# Fitting a minibinder to a DUF1851 protein

A phenylalanine sits between a histidine and a methionine on a helix near the end of the target, a DUF1851 domain-containing protein from Bacillota. Around it lies a largely hydrophobic site. All structures and binding effects described here are predicted by computation, and none is measured in a laboratory.

Target sequence: MEKVLNDFKLEKKVPSELIDKYVNLVPEEIIVMWKNYGFGTFMNGYFKSINPDDFKDILLETSQRYQDAIVLFATSMGDLIVWSDDYVRLLNYRYGKVTTILHTFDFFFSNISDLEFKIEDLHWLPYPDAIARYGEPSYDECFGYVPILGMGGMEKVENLQKVKLREHILIITHFMGPIK

Starting binder: MIDPRPIKLDEDGKFVLNEDSDNTDEEKREILVEALKRMKEAGYPQEYIEQVEELIEELDRRL

Backbone model:
């Protein structure tokens, strides 16, 4: 668990009132992470620990089924990872699909370090080439395919660029409709 | 068949209006105006911003 956080880069400390708000709504591991690390990035910037309150509007606008989910992480490929009904779900805006990646949170941190899980469940594979080519995105950025895949854009690393994370998710939703 | 996309790519990689869309021209215009605002905030390349602007103008001519 702590191995995936060894390169954690702090963006913002988590206020105690936010911890109090979520203590019974999210897995205990998230509360521990917020207290000991905070909001920021880890795993070469691939994961972003984010404030769920900042993403509530995104879920309401972009999802029909998961409006009441809690966003735990974003990825630097523009995905959201949400907590819903004791499942960890990936909102993969790149492909317009939601998948369930884990039941319960118990093994989240061990699974995200596993290469098979990263490739098969997280769709992480383009990220090493993207960071080699363009550098790591900032905390509020991700790599986005431009043009987006759903409009016919080609899935090639050279078609990725750094974009604002929130705005890119909304652009995809405007052009493709809500994620299913 | 449902197609919610207001625009698509042509064979040259340019944005064109999607005439097979479930959206009316009025709905396409509304979507493109909001998308344009977000494309500018997101840091999209100027060439794509200009193409969307041209498509909004085309819709204005139809309406």

The binder has 63 residues, so every higher number belongs to the target. Its opening loop and two strands cover Met151, Phe175 and Met176, its first helix lies along Glu167, Ile171 and His174, and the following loop reaches Val146 and Gln161. Each design modifies the reference, the best binder up to that point.

## Arginine 5 to methionine, phenylalanine 15 to isoleucine

What happens when the opening loop loses a charge and the second strand loses a ring? The design is far inferior by the score and is dropped. In the reference, Arg5 rests against Met176 and Phe15 against Met151. The variant cannot be placed reliably on the target, so neither replacement can be singled out.

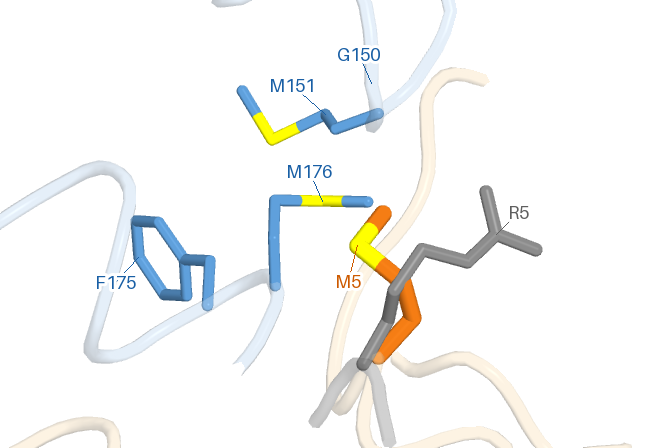
Arginine 5 to methionine near Met151 and Met176, with the old side chain gray, the new one orange and target residues blue. The close-ups each come from a single predicted structure, whose polar contacts are dashed; the text goes by what most predictions agree on, which may be fewer bonds.

## Isoleucine 7 to valine, lysine 8 to serine

Do smaller side chains on the first strand matter? By the score they make little difference, and the reference stands. Valine keeps isoleucine's hydrophobic contacts with Met151 and Phe175, while serine, like lysine, only grazes Met151. Binder Leu32 also reaches Phe175, with no evident benefit.

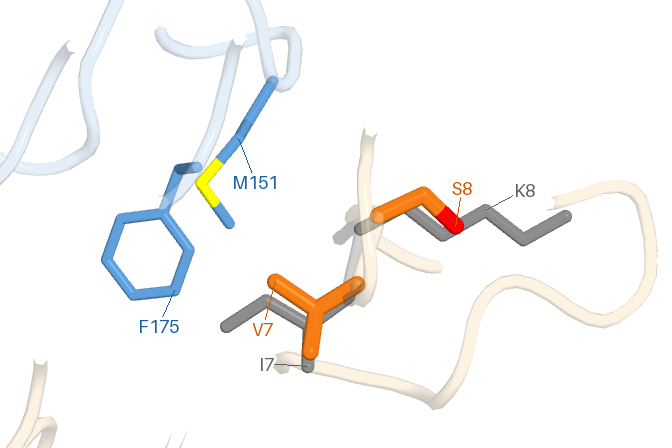
Isoleucine 7 to valine and lysine 8 to serine, with target Met151 and Phe175.

## Isoleucine 7 to alanine, alanine 35 to valine

What if bulk moves from the first strand to the first helix? This design is superior by the score and becomes the reference. Ala7 only brushes Met151 and Phe175, where isoleucine sits snugly, while Val35 keeps alanine's contacts with His174 and Phe175. Binder Met39 loses its packing against Phe175, and Tyr44 its packing against His168. Valine may fill the space beside the target's two rings more fully, although the replacements are not tested apart.

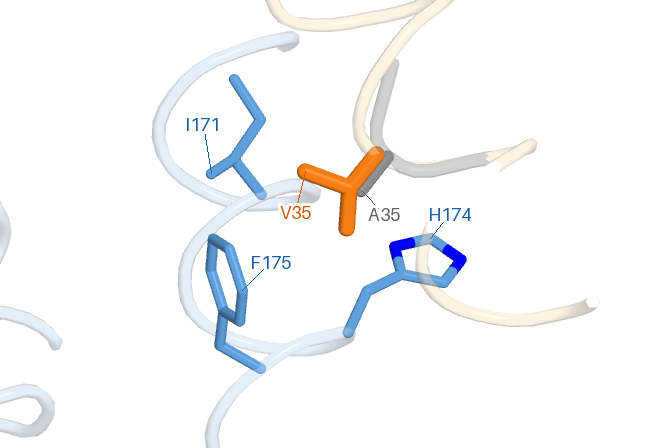
Alanine 35 to valine, with target Ile171, His174 and Phe175.

## Phenylalanine 15 to tyrosine, glutamate 41 to lysine

How does a hydroxyl on the second strand fare alongside a charge reversal on the first helix? The pair is superior by the score, and both carry forward. Phe15 meets Pro147 and Met151, whereas Tyr15 meets Met151 and Phe175. Lys41 still lies against Glu167 but removes a close pairing of negative charges, and binder Met39 regains Phe175. Reduced repulsion, fuller coverage of Phe175 or both could account for the gain.

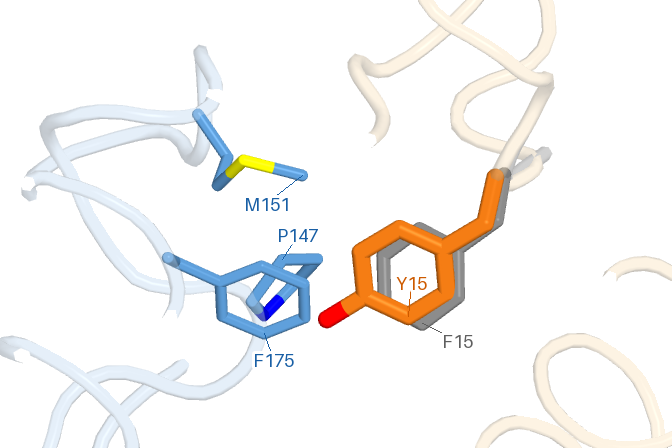
Phenylalanine 15 to tyrosine, with target Pro147, Met151 and Phe175.

## Alanine 7 to threonine, arginine 38 to glutamate

What comes of a polar strand residue and an acid on the first helix? The result is about level with the reference, which stays. Thr7, like alanine, hardly reaches Met151 or Phe175. Glu38 trades arginine's salt bridge to Glu167 for a nearby like charge, yet still leans on Leu170 and Ile171. This suggests that the salt bridge is dispensable.

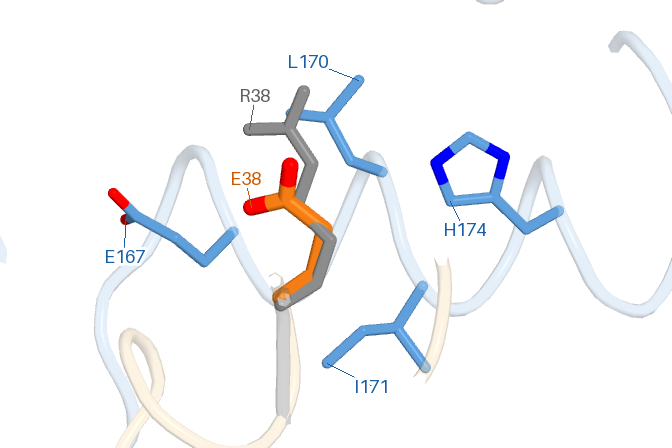
Arginine 38 to glutamate, with target Glu167, Leu170 and Ile171.

## Proline 4 to lysine, glutamate 34 to lysine

Does more positive charge on the opening loop and first helix change anything? The score hardly moves, and neither replacement is kept. Lys4 gives up proline's faint contacts with Phe175, Met176 and Gly177. Lys34 lies against His174 as glutamate does, plausibly through the carbon stem both possess.

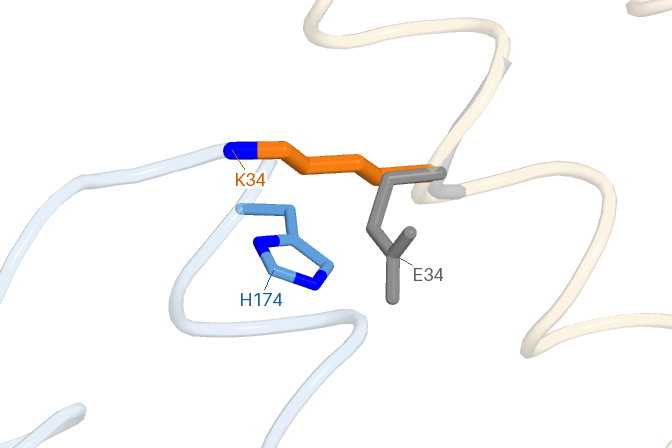
Glutamate 34 to lysine, with target His174.

## Glutamate 34 to lysine, arginine 38 to aspartate

What if two charges one helical turn apart are both reversed? By the score this design is superior, making it the reference. Position 34 keeps its contact with His174. Asp38 loses the salt bridge but nestles against Glu167, Leu170 and Ile171. Since the earlier designs containing Lys34 or Glu38 show no gain, aspartate's shortness or its pairing with Lys34 may matter. The target contacts do not settle this.

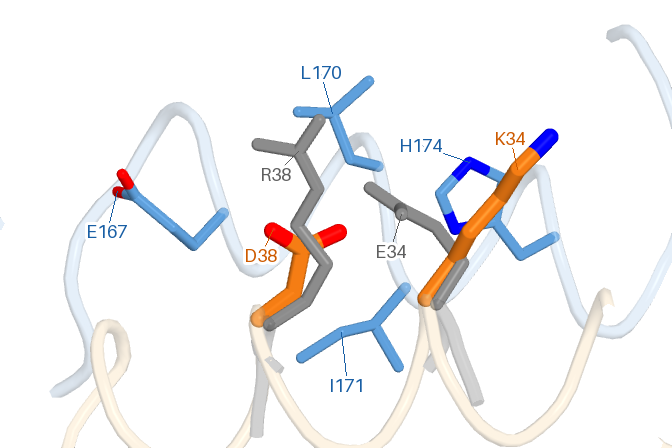
Arginine 38 to aspartate and glutamate 34 to lysine, with target Glu167, Leu170, Ile171 and His174.

## Alanine 7 to valine, aspartate 38 to asparagine, methionine 39 to leucine, alanine 42 to tyrosine

How do these strand and helix replacements fare together? They are far inferior by the score and are discarded. No dependable binding arrangement emerges. In the reference, Ala7 is marginal, Asp38 and Met39 both touch Ile171, and Ala42 forms a backbone-to-backbone hydrogen bond with Lys164. Tyrosine may be too large for such a close approach, though the other replacements could contribute.

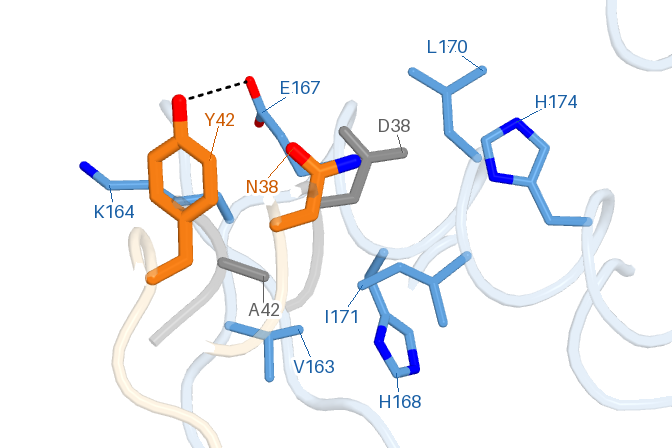
Alanine 42 to tyrosine and aspartate 38 to asparagine, with target Lys164, Glu167 and Ile171.

## Valine 52 to isoleucine, glutamate 53 to arginine

What is the effect of altering the second helix? The design is superior by the score and takes over as the reference. Neither original residue holds a contact with the target. The longer Ile52 just reaches Phe175, while Arg53 stays clear. Elsewhere, binder Asp38 gains a hydrogen bond to His174 and Pro45 meets Val146, so the benefit may come indirectly from how the binder settles.

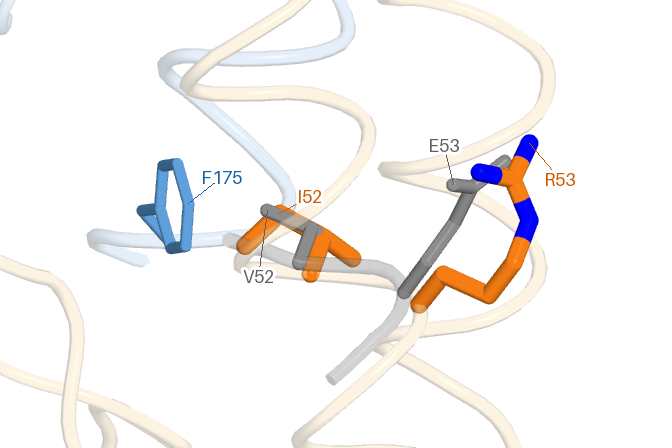
Valine 52 to isoleucine and glutamate 53 to arginine, with target Phe175.

## Arginine 5 to lysine, isoleucine 49 to valine

Do conservative replacements in the opening loop and second helix register? They roughly tie with the reference and are set aside. Arg5 touches Met151 and Met176, whereas Lys5 keeps Met176 and hydrogen-bonds to the backbone of Gly150. Position 49 remains off the interface, and binder Pro45 loses Val146. The gains and losses may cancel.

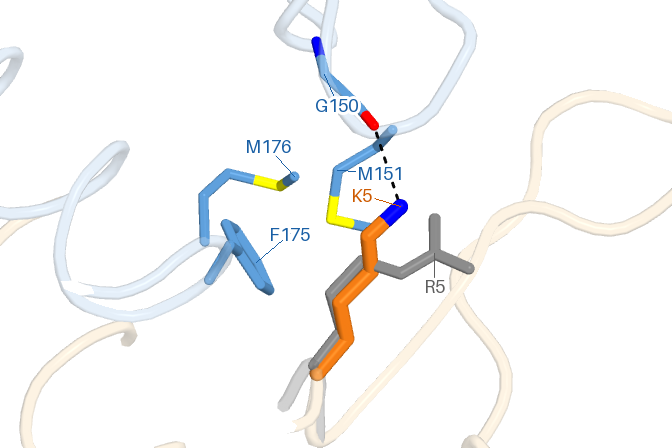
Arginine 5 to lysine, with target Gly150, Met151 and Met176.

## Alanine 7 to leucine, leucine 9 to methionine, alanine 42 to isoleucine, proline 45 to aspartate

What if the first strand changes along with the turn out of the first helix? The outcome is far inferior by the score, so the reference holds. There, Ala7 skims the site, Leu9 covers Pro147, Met151 and Gly152, Ala42 bonds to Lys164, and Pro45 meets Val146 and Gln161. The variant has no trustworthy placement to compare. Crowding at position 42 is again plausible but unproven.

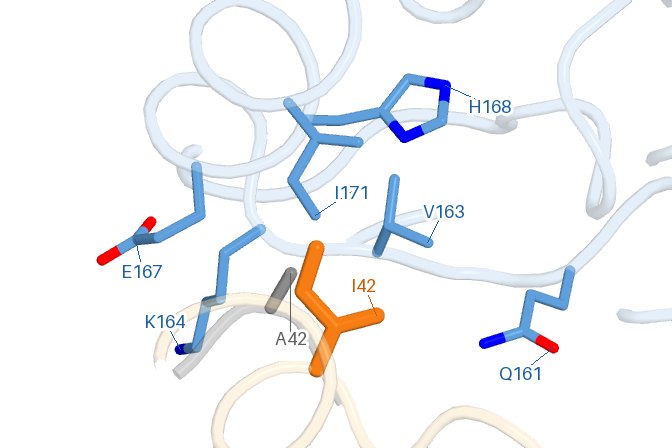
Alanine 42 to isoleucine, with target Val163, Lys164 and Glu167.

## Proline 4 to leucine, leucine 17 to isoleucine

How do different hydrophobic shapes perform in the opening loop and second strand? By the score they match the reference, which remains. Leu4 loses proline's light touch on Phe175 and Met176, and position 17 makes no lasting target contact in either form. Both appear peripheral. Binder Pro45 again slips from Val146.

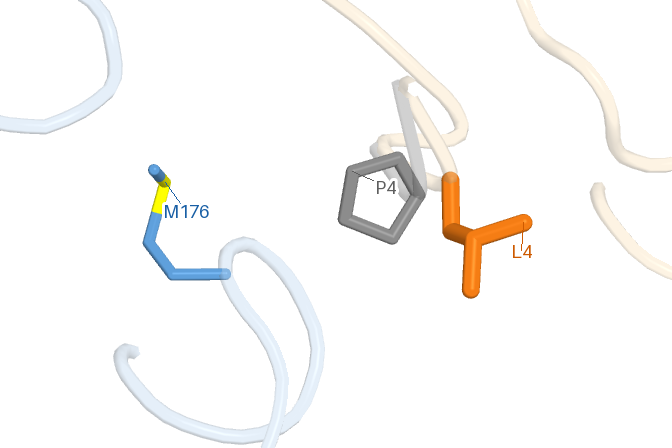
Proline 4 to leucine, with target Met176.

## Glutamate 47 to lysine, glutamate 54 to alanine

Does removing two acids from the second helix matter? The score is essentially unchanged, and so is the reference. Neither position engages the target before or after, which may explain the indifference. Binder Asp38 loses Glu167 and Pro45 loses Val146 at no apparent cost.

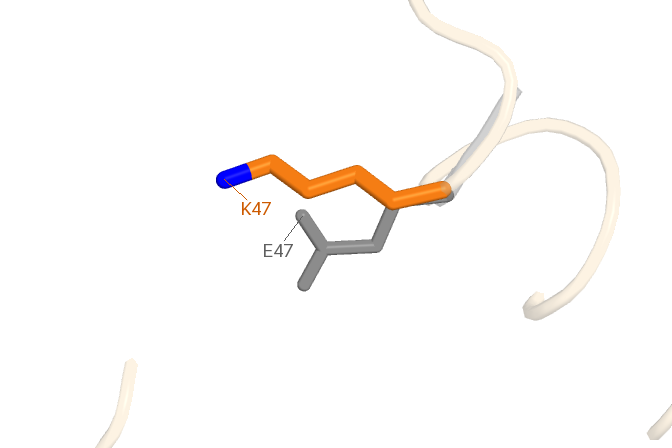
Glutamate 47 to lysine, with no target residue near enough to draw.

## Proline 4 to leucine, arginine 5 to lysine, asparagine 23 to leucine, glutamate 47 to lysine

What happens when three familiar replacements join a new one in a loop? The combination is superior by the score, and all four enter the reference. Leu4 grazes only Phe175, where proline also grazes Met176. Lys5 keeps Met176 but loses Met151, and binder Pro45 loses Val146. Positions 23 and 47 stay off the target. These contacts do not explain the gain, and Leu23 is never tested alone.

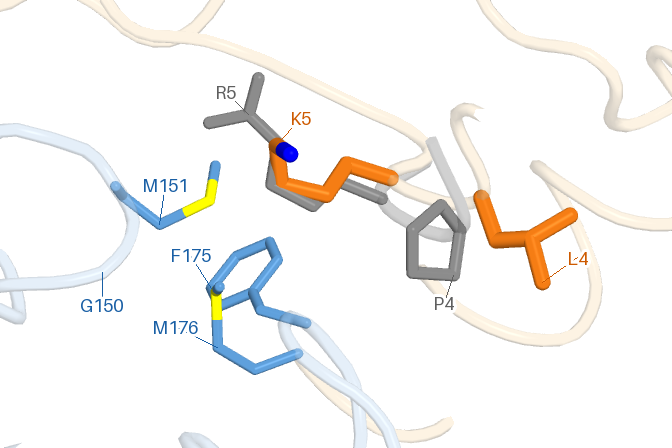
Arginine 5 to lysine and proline 4 to leucine, with target Met151, Phe175 and Met176.

## Proline 6 to tyrosine, alanine 42 to tyrosine

What do aromatic rings bring to the opening loop and the end of the first helix? This design is far inferior by the score and is not kept. The reference sets Pro6 against Phe175 and Ala42 against Glu167, with its backbone bonded to Lys164. The variant finds no convincing position on the target. Every design that enlarges residue 42 shares this fate, suggesting a tight space, although each carries other replacements.

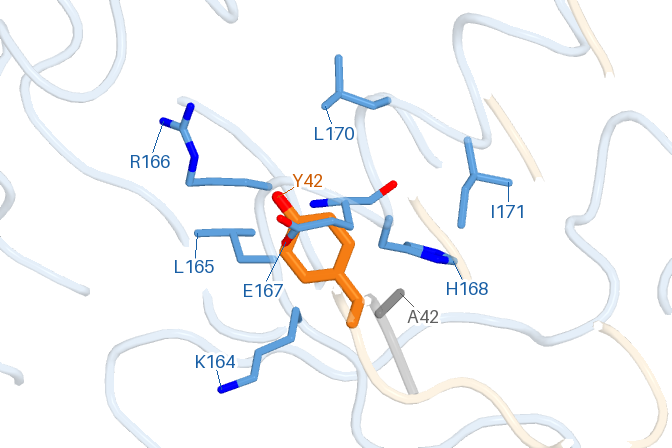
Alanine 42 to tyrosine, overlaid on the reference's pose, with target Lys164, Glu167 and His168.

## What the target asks of a binder

The best design is the reference that adds Leu4, Lys5, Leu23 and Lys47 to the earlier Ala7, Tyr15, Lys34, Val35, Asp38, Lys41, Ile52 and Arg53. It is far superior to the start by the score, and its interface is predicted with confidence.

Final binder: MIDLKPAKLDEDGKYVLNEDSDLTDEEKREILVKVLKDMKKAGYPQKYIEQIRELIEELDRRL

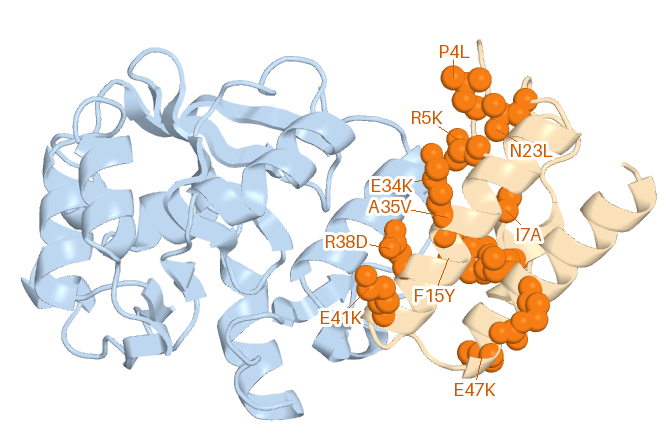
The final complex, with the target pale blue, the binder pale orange and side chains that differ from the start as orange spheres.

The predictions favor hydrophobic cover for the target's Phe175, supplied by binder Pro6, Tyr15, Val35 and Met39, with Leu9 and Tyr15 over Met151 and Lys5 against Met176. Ile31, Lys34 and Val35 surround His174, and a short, polar Asp38 hydrogen-bonds to it. Beside Glu167, the favored designs carry lysine in place of glutamate at position 41.

They also preserve a small Ala42 and Gly43, whose backbones bond to Lys164 and Gln161. Aromatic Tyr44 and Tyr48 cover Val146, and Tyr44 hydrogen-bonds to His168. The clearest thing to avoid is bulk at position 42, followed more tentatively by losing the ring at 15 together with the positive charge at 5. Because every design combines replacements, these predicted preferences are firmer for the combinations than for any single residue.